Reading a minibinder's interface with a DUF2124 protein

The site on this DUF2124 domain-containing protein from Euryarchaeota mixes oily side chains with charged groups and exposed backbone. A binder must cover the oily patches while compensating any polar groups that it takes away from water.

Target sequence: MNYRGINGLLTAFVESVKDLDKEARVTFAGSVGVCTPFVELLAYSVRNKGFEMAFIPDAIVKDARKMKLIERIGYQVIDEEADPNDSDTVVILGGLAMPFSKKTAEDILKMIDEISNKKTKIIGVGFMGIFEKQSWMDRIDFDVVIDGTIDPVRIIRS

Starting minibinder, 63 residues: MTRAERVAEAIRKDPQEGAFELIRFLSENYDKVENSGKEDPEAFAAFIYLARLLKREAVKALN

The binder meets the target with its second and third helices. All structures and outcomes here are computed, by comparing predicted interfaces, and none is measured. Each round edits the parent, meaning the best design so far.

Round 1 is A19→S + S36→G. In helix 2, A19 grazes target I6, while loop residue S36 has no lasting contact. Where is the variant predicted to land relative to the parent?

Result: Far above it, and both edits are kept. S19 hydrogen-bonds to the backbone of target I6, and binder E34 gains a backbone hydrogen bond with target F100. The added hydroxyl and a more flexible loop may both contribute.

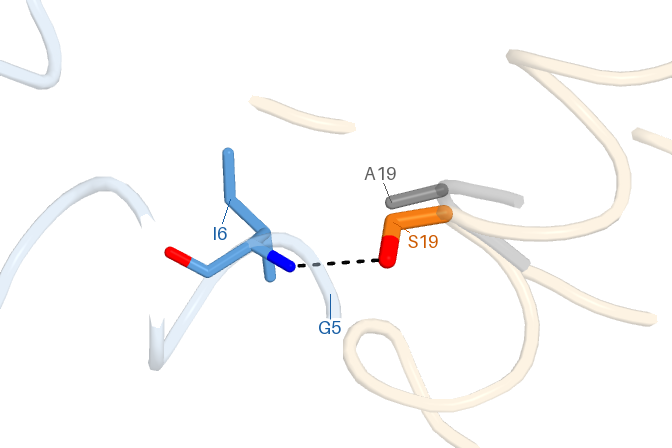
A19→S beside target G5 and I6, with the old side chain gray, the new one orange and target residues blue. In every panel, a dashed line is a polar contact in that particular model; the description keeps to bonds found in a majority of the models.

Round 2 is L22→F + K55→E. L22 brushes target F38, while K55, in helix 3, forms a salt bridge with target E40. Is predicted complex formation favoured or disfavoured?

Result: Favoured, and both edits are kept. F22 rests against target F38, and E55 hydrogen-bonds to target Q76. These gains may outweigh the repulsion between E55 and target E40.

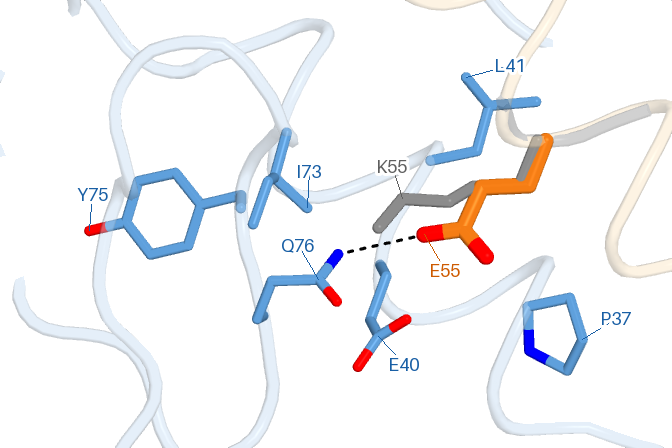
K55→E with target P37, E40, Y75 and Q76.

Round 3 is Y30→V + E55→M. Y30 lies against target M128, and E55 bonds to target Q76. Do the edits help or harm predicted binding?

Result: They harm it greatly, so the parent stays. V30 only skims target K133, and M55 meets target P37 and L41 without the hydrogen bond. Lost reach and lost polarity are both plausible causes.

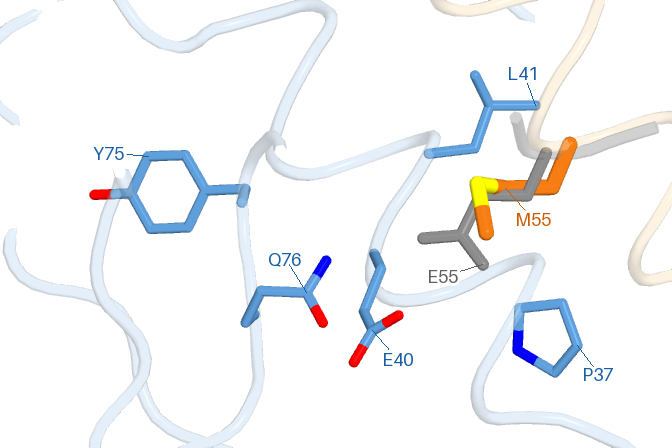
E55→M with target P37, E40, L41 and Q76.

Round 4 is Y30→K + R52→K. Y30 touches target M128, and R52 touches target P37. Is the prediction better, worse or a tie?

Result: A tie, which leaves the parent in place. K52 keeps the proline contact. K30 lies against target K133, where a new salt bridge from binder E34 may offset the like charges.

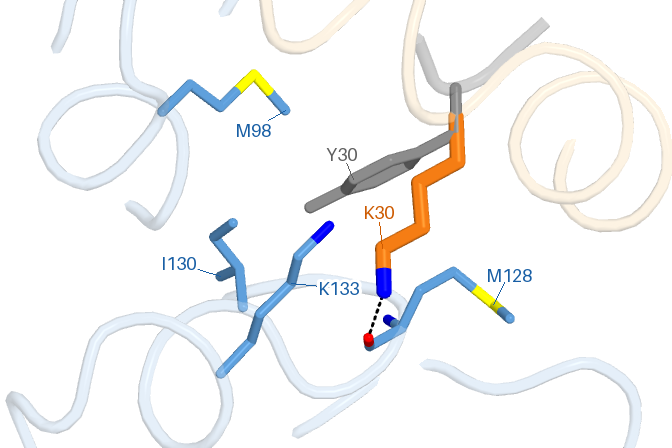
Y30→K with target M128, I130 and K133.

Round 5 is A51→S + V59→E. In helix 3, A51 nestles against target P37 and F38, and V59 against target Y44. Where does the prediction place this variant?

Result: Far below the parent, which stays. No reliable pose emerges, so the cost of putting polar groups on oily patches is only a possible explanation.

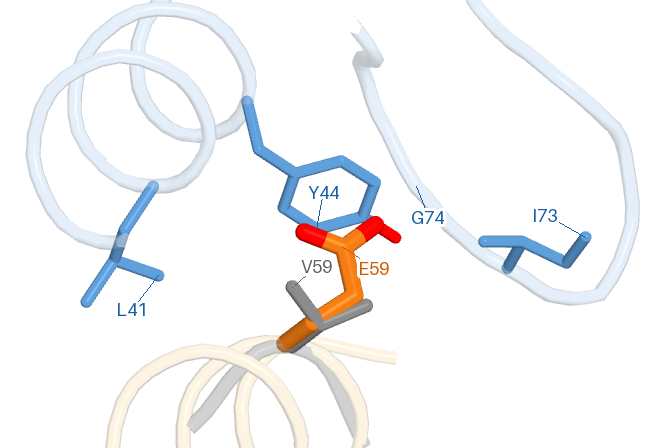
V59→E overlaid on the parent's pose, near target L41 and Y44.

Round 6 is R52→Y + L62→V. R52 meets target P37, and L62 meets target Y44. Do the edits favour or disfavour the modelled complex?

Result: They strongly disfavour it and are dropped. The binder's placement is uncertain, so contacts cannot explain the loss.

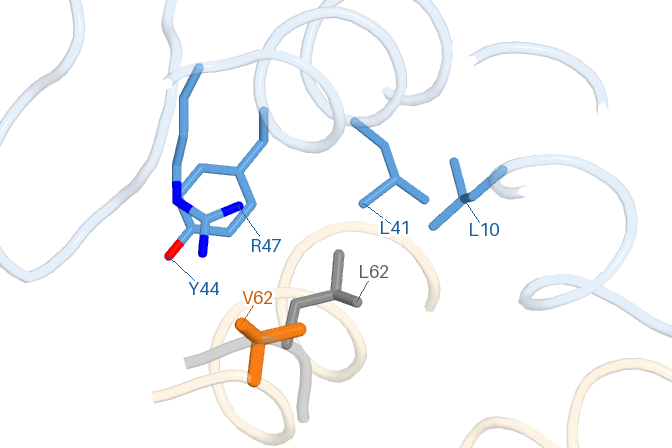
L62→V overlaid on the parent's pose, near target L10, Y44 and R47.

Round 7 is Q16→K + S27→Y. In helix 2, Q16 hydrogen-bonds to the target backbone at R4, I6 and N7, and S27 touches target M128. Is binding expected to gain or suffer?

Result: It is predicted to suffer badly, and the parent stays. There is no dependable pose, though lysine lacks glutamine's ability to accept hydrogen bonds and tyrosine may crowd the site.

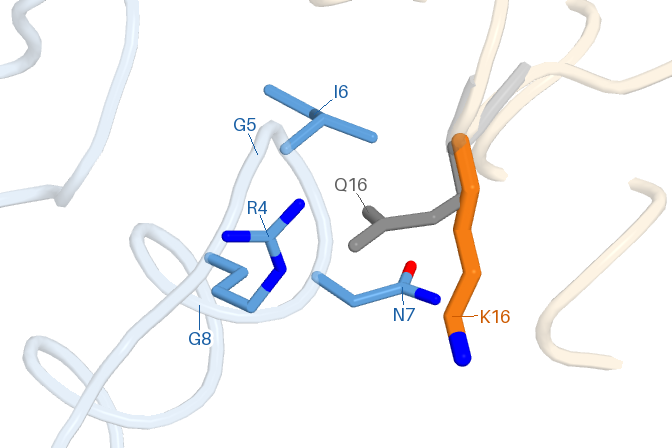
Q16→K overlaid on the parent's pose, near target R4, I6 and N7.

Round 8 is I23→L + L26→F. In helix 2, I23 contacts target F127, T149 and I150, and L26 contacts target F127 and M128. Better, worse or a tie in the prediction?

Result: A tie, and the parent stays. L23 trades target T149 and I150 for M128, while F26 adds target M98. The oily contacts seem rearranged without net gain.

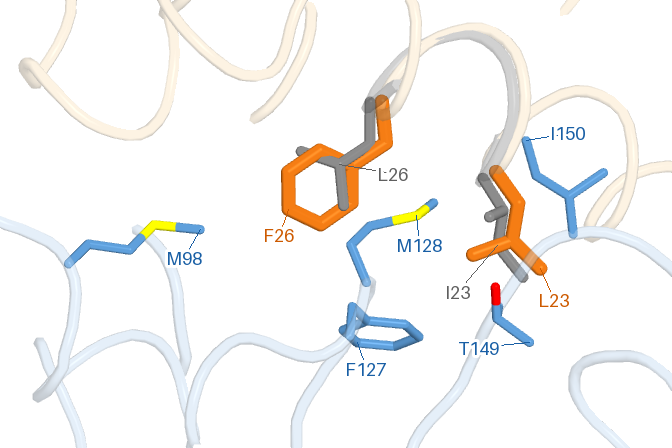
I23→L + L26→F with target M98, F127 and M128.

Round 9 is I23→L + E34→M. I23 sits as before, while E34 touches target M98 and P99 and bonds to target F100. Where does the modelled variant land?

Result: On par with the parent, which stays. L23 adds target M128, and M34 adds target I130. The F100 bond survives, probably because it joins backbone to backbone.

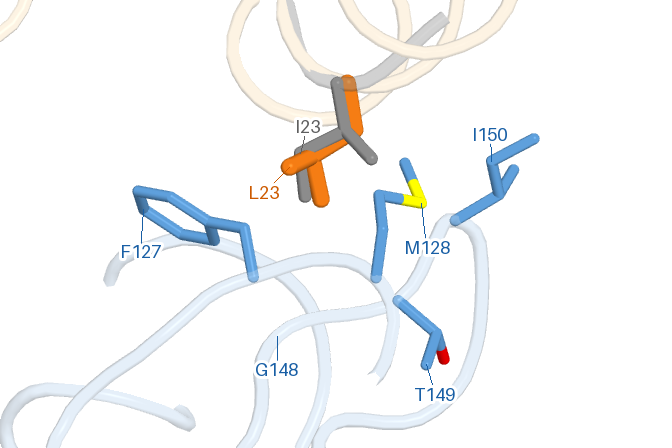
I23→L with target F127, M128, T149 and I150.

Round 10 is F20→I + N35→H. F20 covers target R4, G5 and D151, and N35 grazes target F100. Is complex formation predicted to be favoured or disfavoured?

Result: Neither, and the parent stays. I20 retains only target R4, but H35 reaches target P99 and binder E17 pairs with target R4, perhaps compensating.

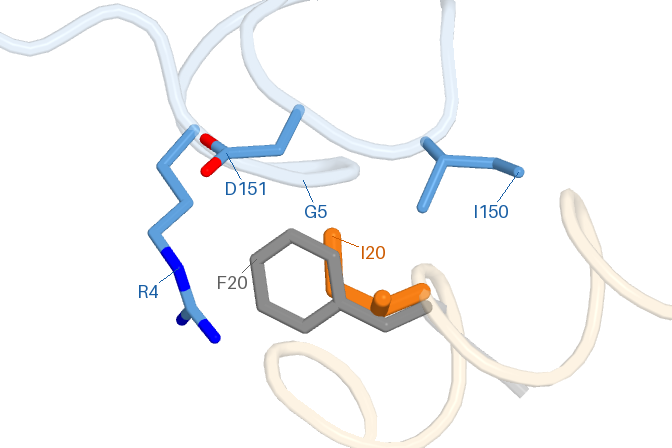
F20→I with target R4, G5 and D151.

Round 11 is F20→V + E55→R. F20 covers that same patch, and E55 sits near target E40. Does this help or harm predicted binding?

Result: Neither, really, so the parent stays. R55 makes a salt bridge with target E40 and bonds to the target backbone at I73 and Y75. V20 touches only target R4, so gains and losses may cancel.

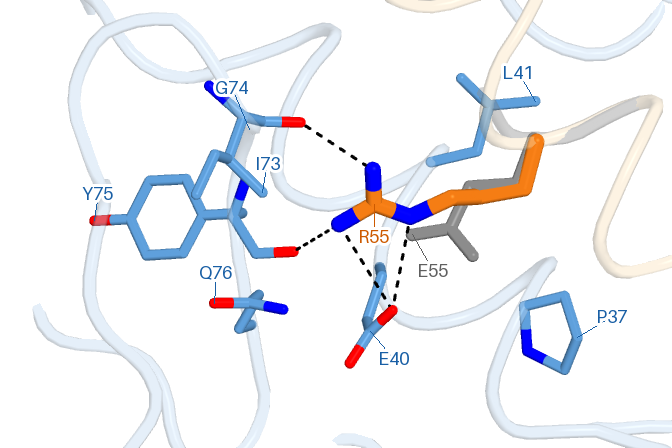
E55→R with target E40, I73 and Y75.

Round 12 is V59→W + N63→E. V59 leans on target Y44, to which the terminal N63 hydrogen-bonds. Is the computed verdict better, worse or a tie?

Result: Worse, and both edits are dropped. W59 adds target R72, I73 and G74, but the hydrogen bonds to target Y44 and Q76 disappear. The wider contact apparently fails to repay those losses.

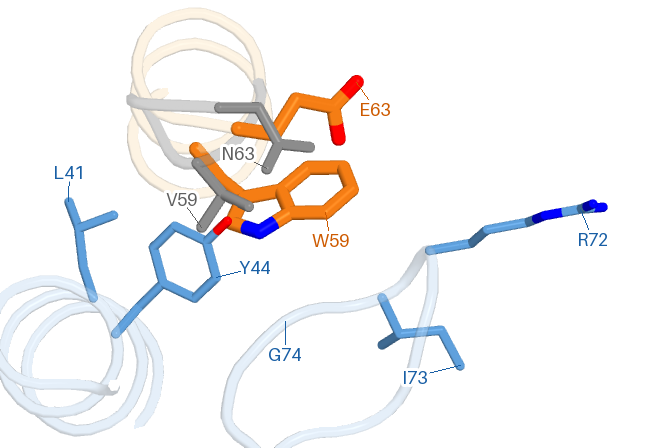
V59→W + N63→E with target Y44, R72, I73 and G74.

Round 13 is S27→I + F44→V. S27 touches target M128, and binder F44 touches target V34. Does the prediction put this above or below the parent?

Result: Far below, so the parent stays. I27 keeps its partner, but V44 loses steady contact, the binder shifts and the bond to target F100 goes. Either the missing ring or added bulk at 27 could unseat it.

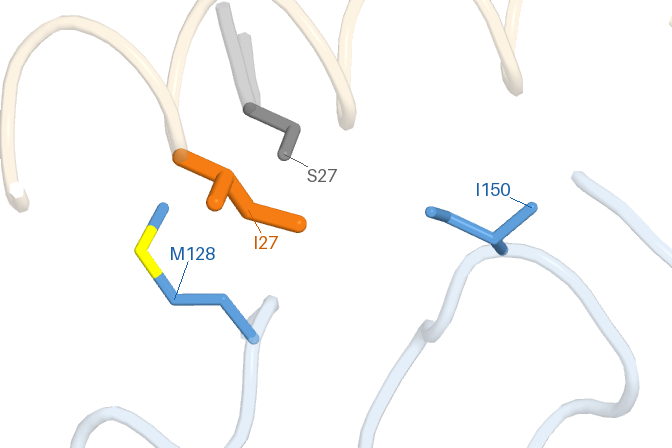
S27→I with target M128 and I150.

Round 14 is A43→V + R52→K. A43 has no regular target partner, and R52 meets target P37. Is the modelled complex favoured or disfavoured?

Result: Neither, and the parent stays. V43 remains off the interface, while K52 keeps target P37 and pairs with target E40. Lysine seems an adequate substitute for arginine here.

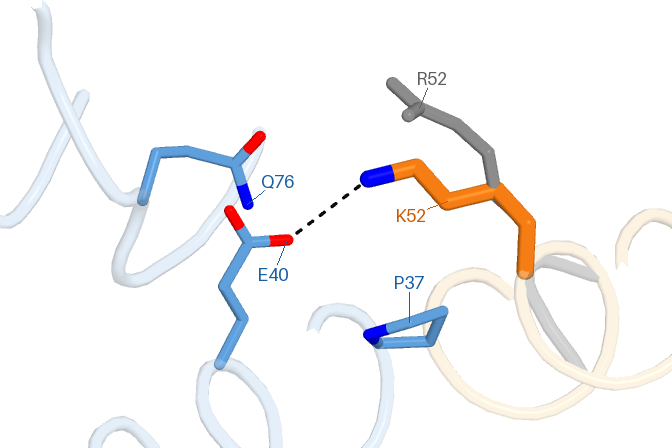
R52→K with target P37, E40 and Q76.

Round 15 is V33→I + E55→D. Binder V33 touches target M98, and E55 reaches target P37, E40 and Q76. Do these edits help or harm expected binding?

Result: They harm it severely and are dropped. Without a trustworthy pose, the cause remains open, although each edit changes just one carbon's worth of side chain.

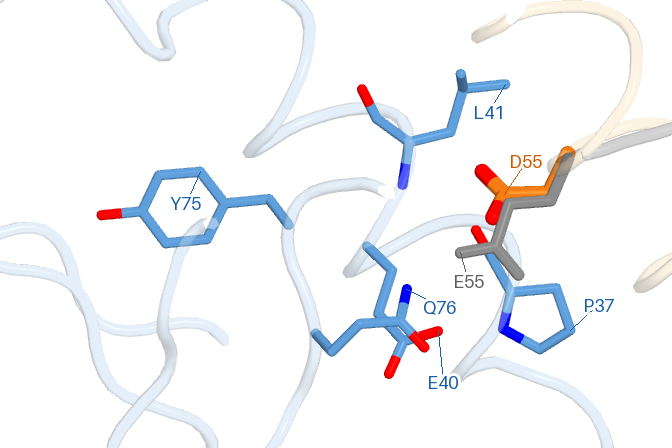
E55→D overlaid on the parent's pose, near target P37, E40 and Q76.

Round 16 is I23→L + Y30→M. I23 contacts target F127, T149 and I150, and Y30 contacts target M128. Is the variant predicted to be better, worse or tied?

Result: Better, and both edits are kept. L23 meets target F127 and M128, M30 spans target M128 and I130, and binder E34 pairs with target K133. Since I23→L appears in two ties, flexible, oily methionine may make the difference, but neither edit is tested alone.

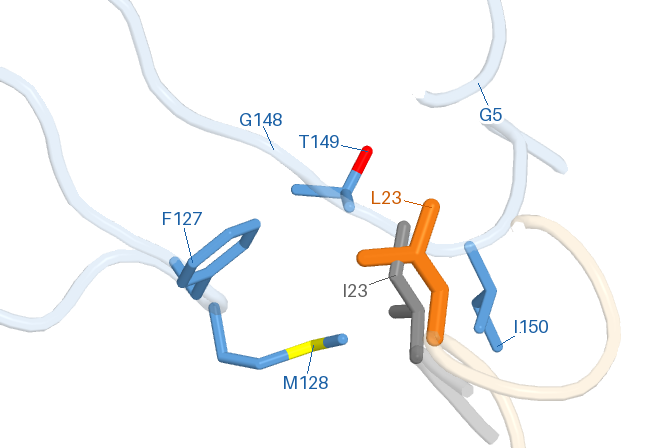
I23→L with target F127, M128, T149 and I150.

Round 17 is L23→V + R52→W. L23 lies against target F127 and M128, while R52 touches target P37 and now pairs with target E40. Is predicted complex formation favoured or disfavoured?

Result: Strongly disfavoured, so the parent stays. The pose is unresolved, leaving shorter reach at 23 and a bulky, uncharged ring at 52 as possible causes.

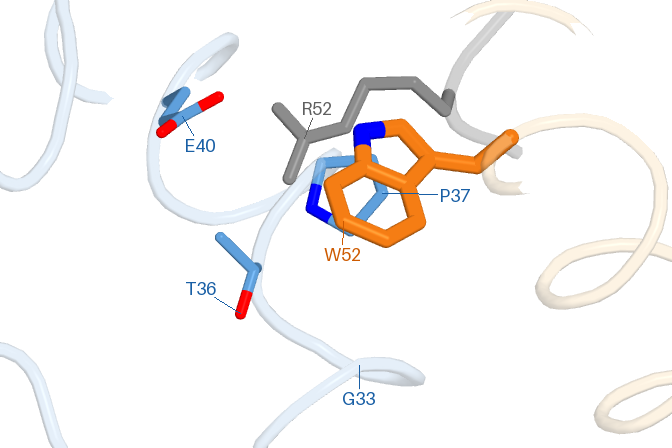
R52→W with target T36, P37 and E40.

The best design comes from round 16 and is predicted to be far better than the start. It carries A19→S + L22→F + I23→L + Y30→M + S36→G + K55→E.

Final sequence: MTRAERVAEAIRKDPQEGSFEFLRFLSENMDKVENGGKEDPEAFAAFIYLARLLEREAVKALN

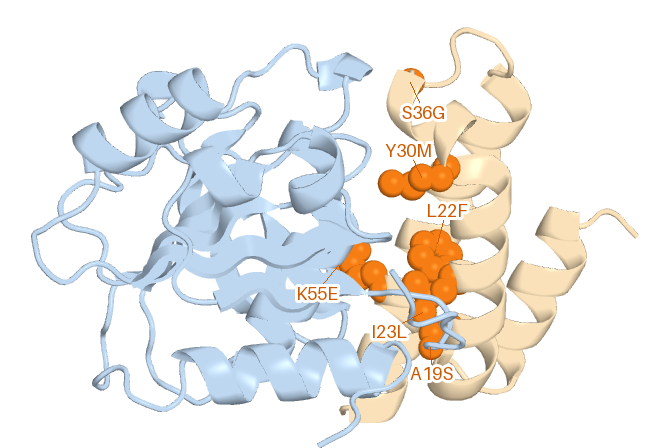
The final complex, with the target pale blue, the binder pale orange and side chains that differ from the start as orange spheres.

Because the edits come in pairs, preferences at single positions are inferences. On binder helix 2, the predictions favour Q16 and S19 for hydrogen bonds to the target backbone, and an aromatic F22 against target F38. Oily L23, L26, M30 and V33 cover the target patch of M98, F127, M128 and I130, while the backbone at binder position 34 holds target F100, with glycine nearby at 36.

On helix 3, they favour F44 against target V34, small A51 against target P37 and F38, and aliphatic V59 and L62 against target Y44. A positive side chain suits binder position 52, and a long polar one suits 55. Changes to avoid, each seen within a losing pair, are polar groups at 51 or 59, bulk at 27 or 59, rings at 52, lysine at 16, isoleucine at 33, methionine or aspartate at 55, and shortening to valine at 23, 30, 44 or 62.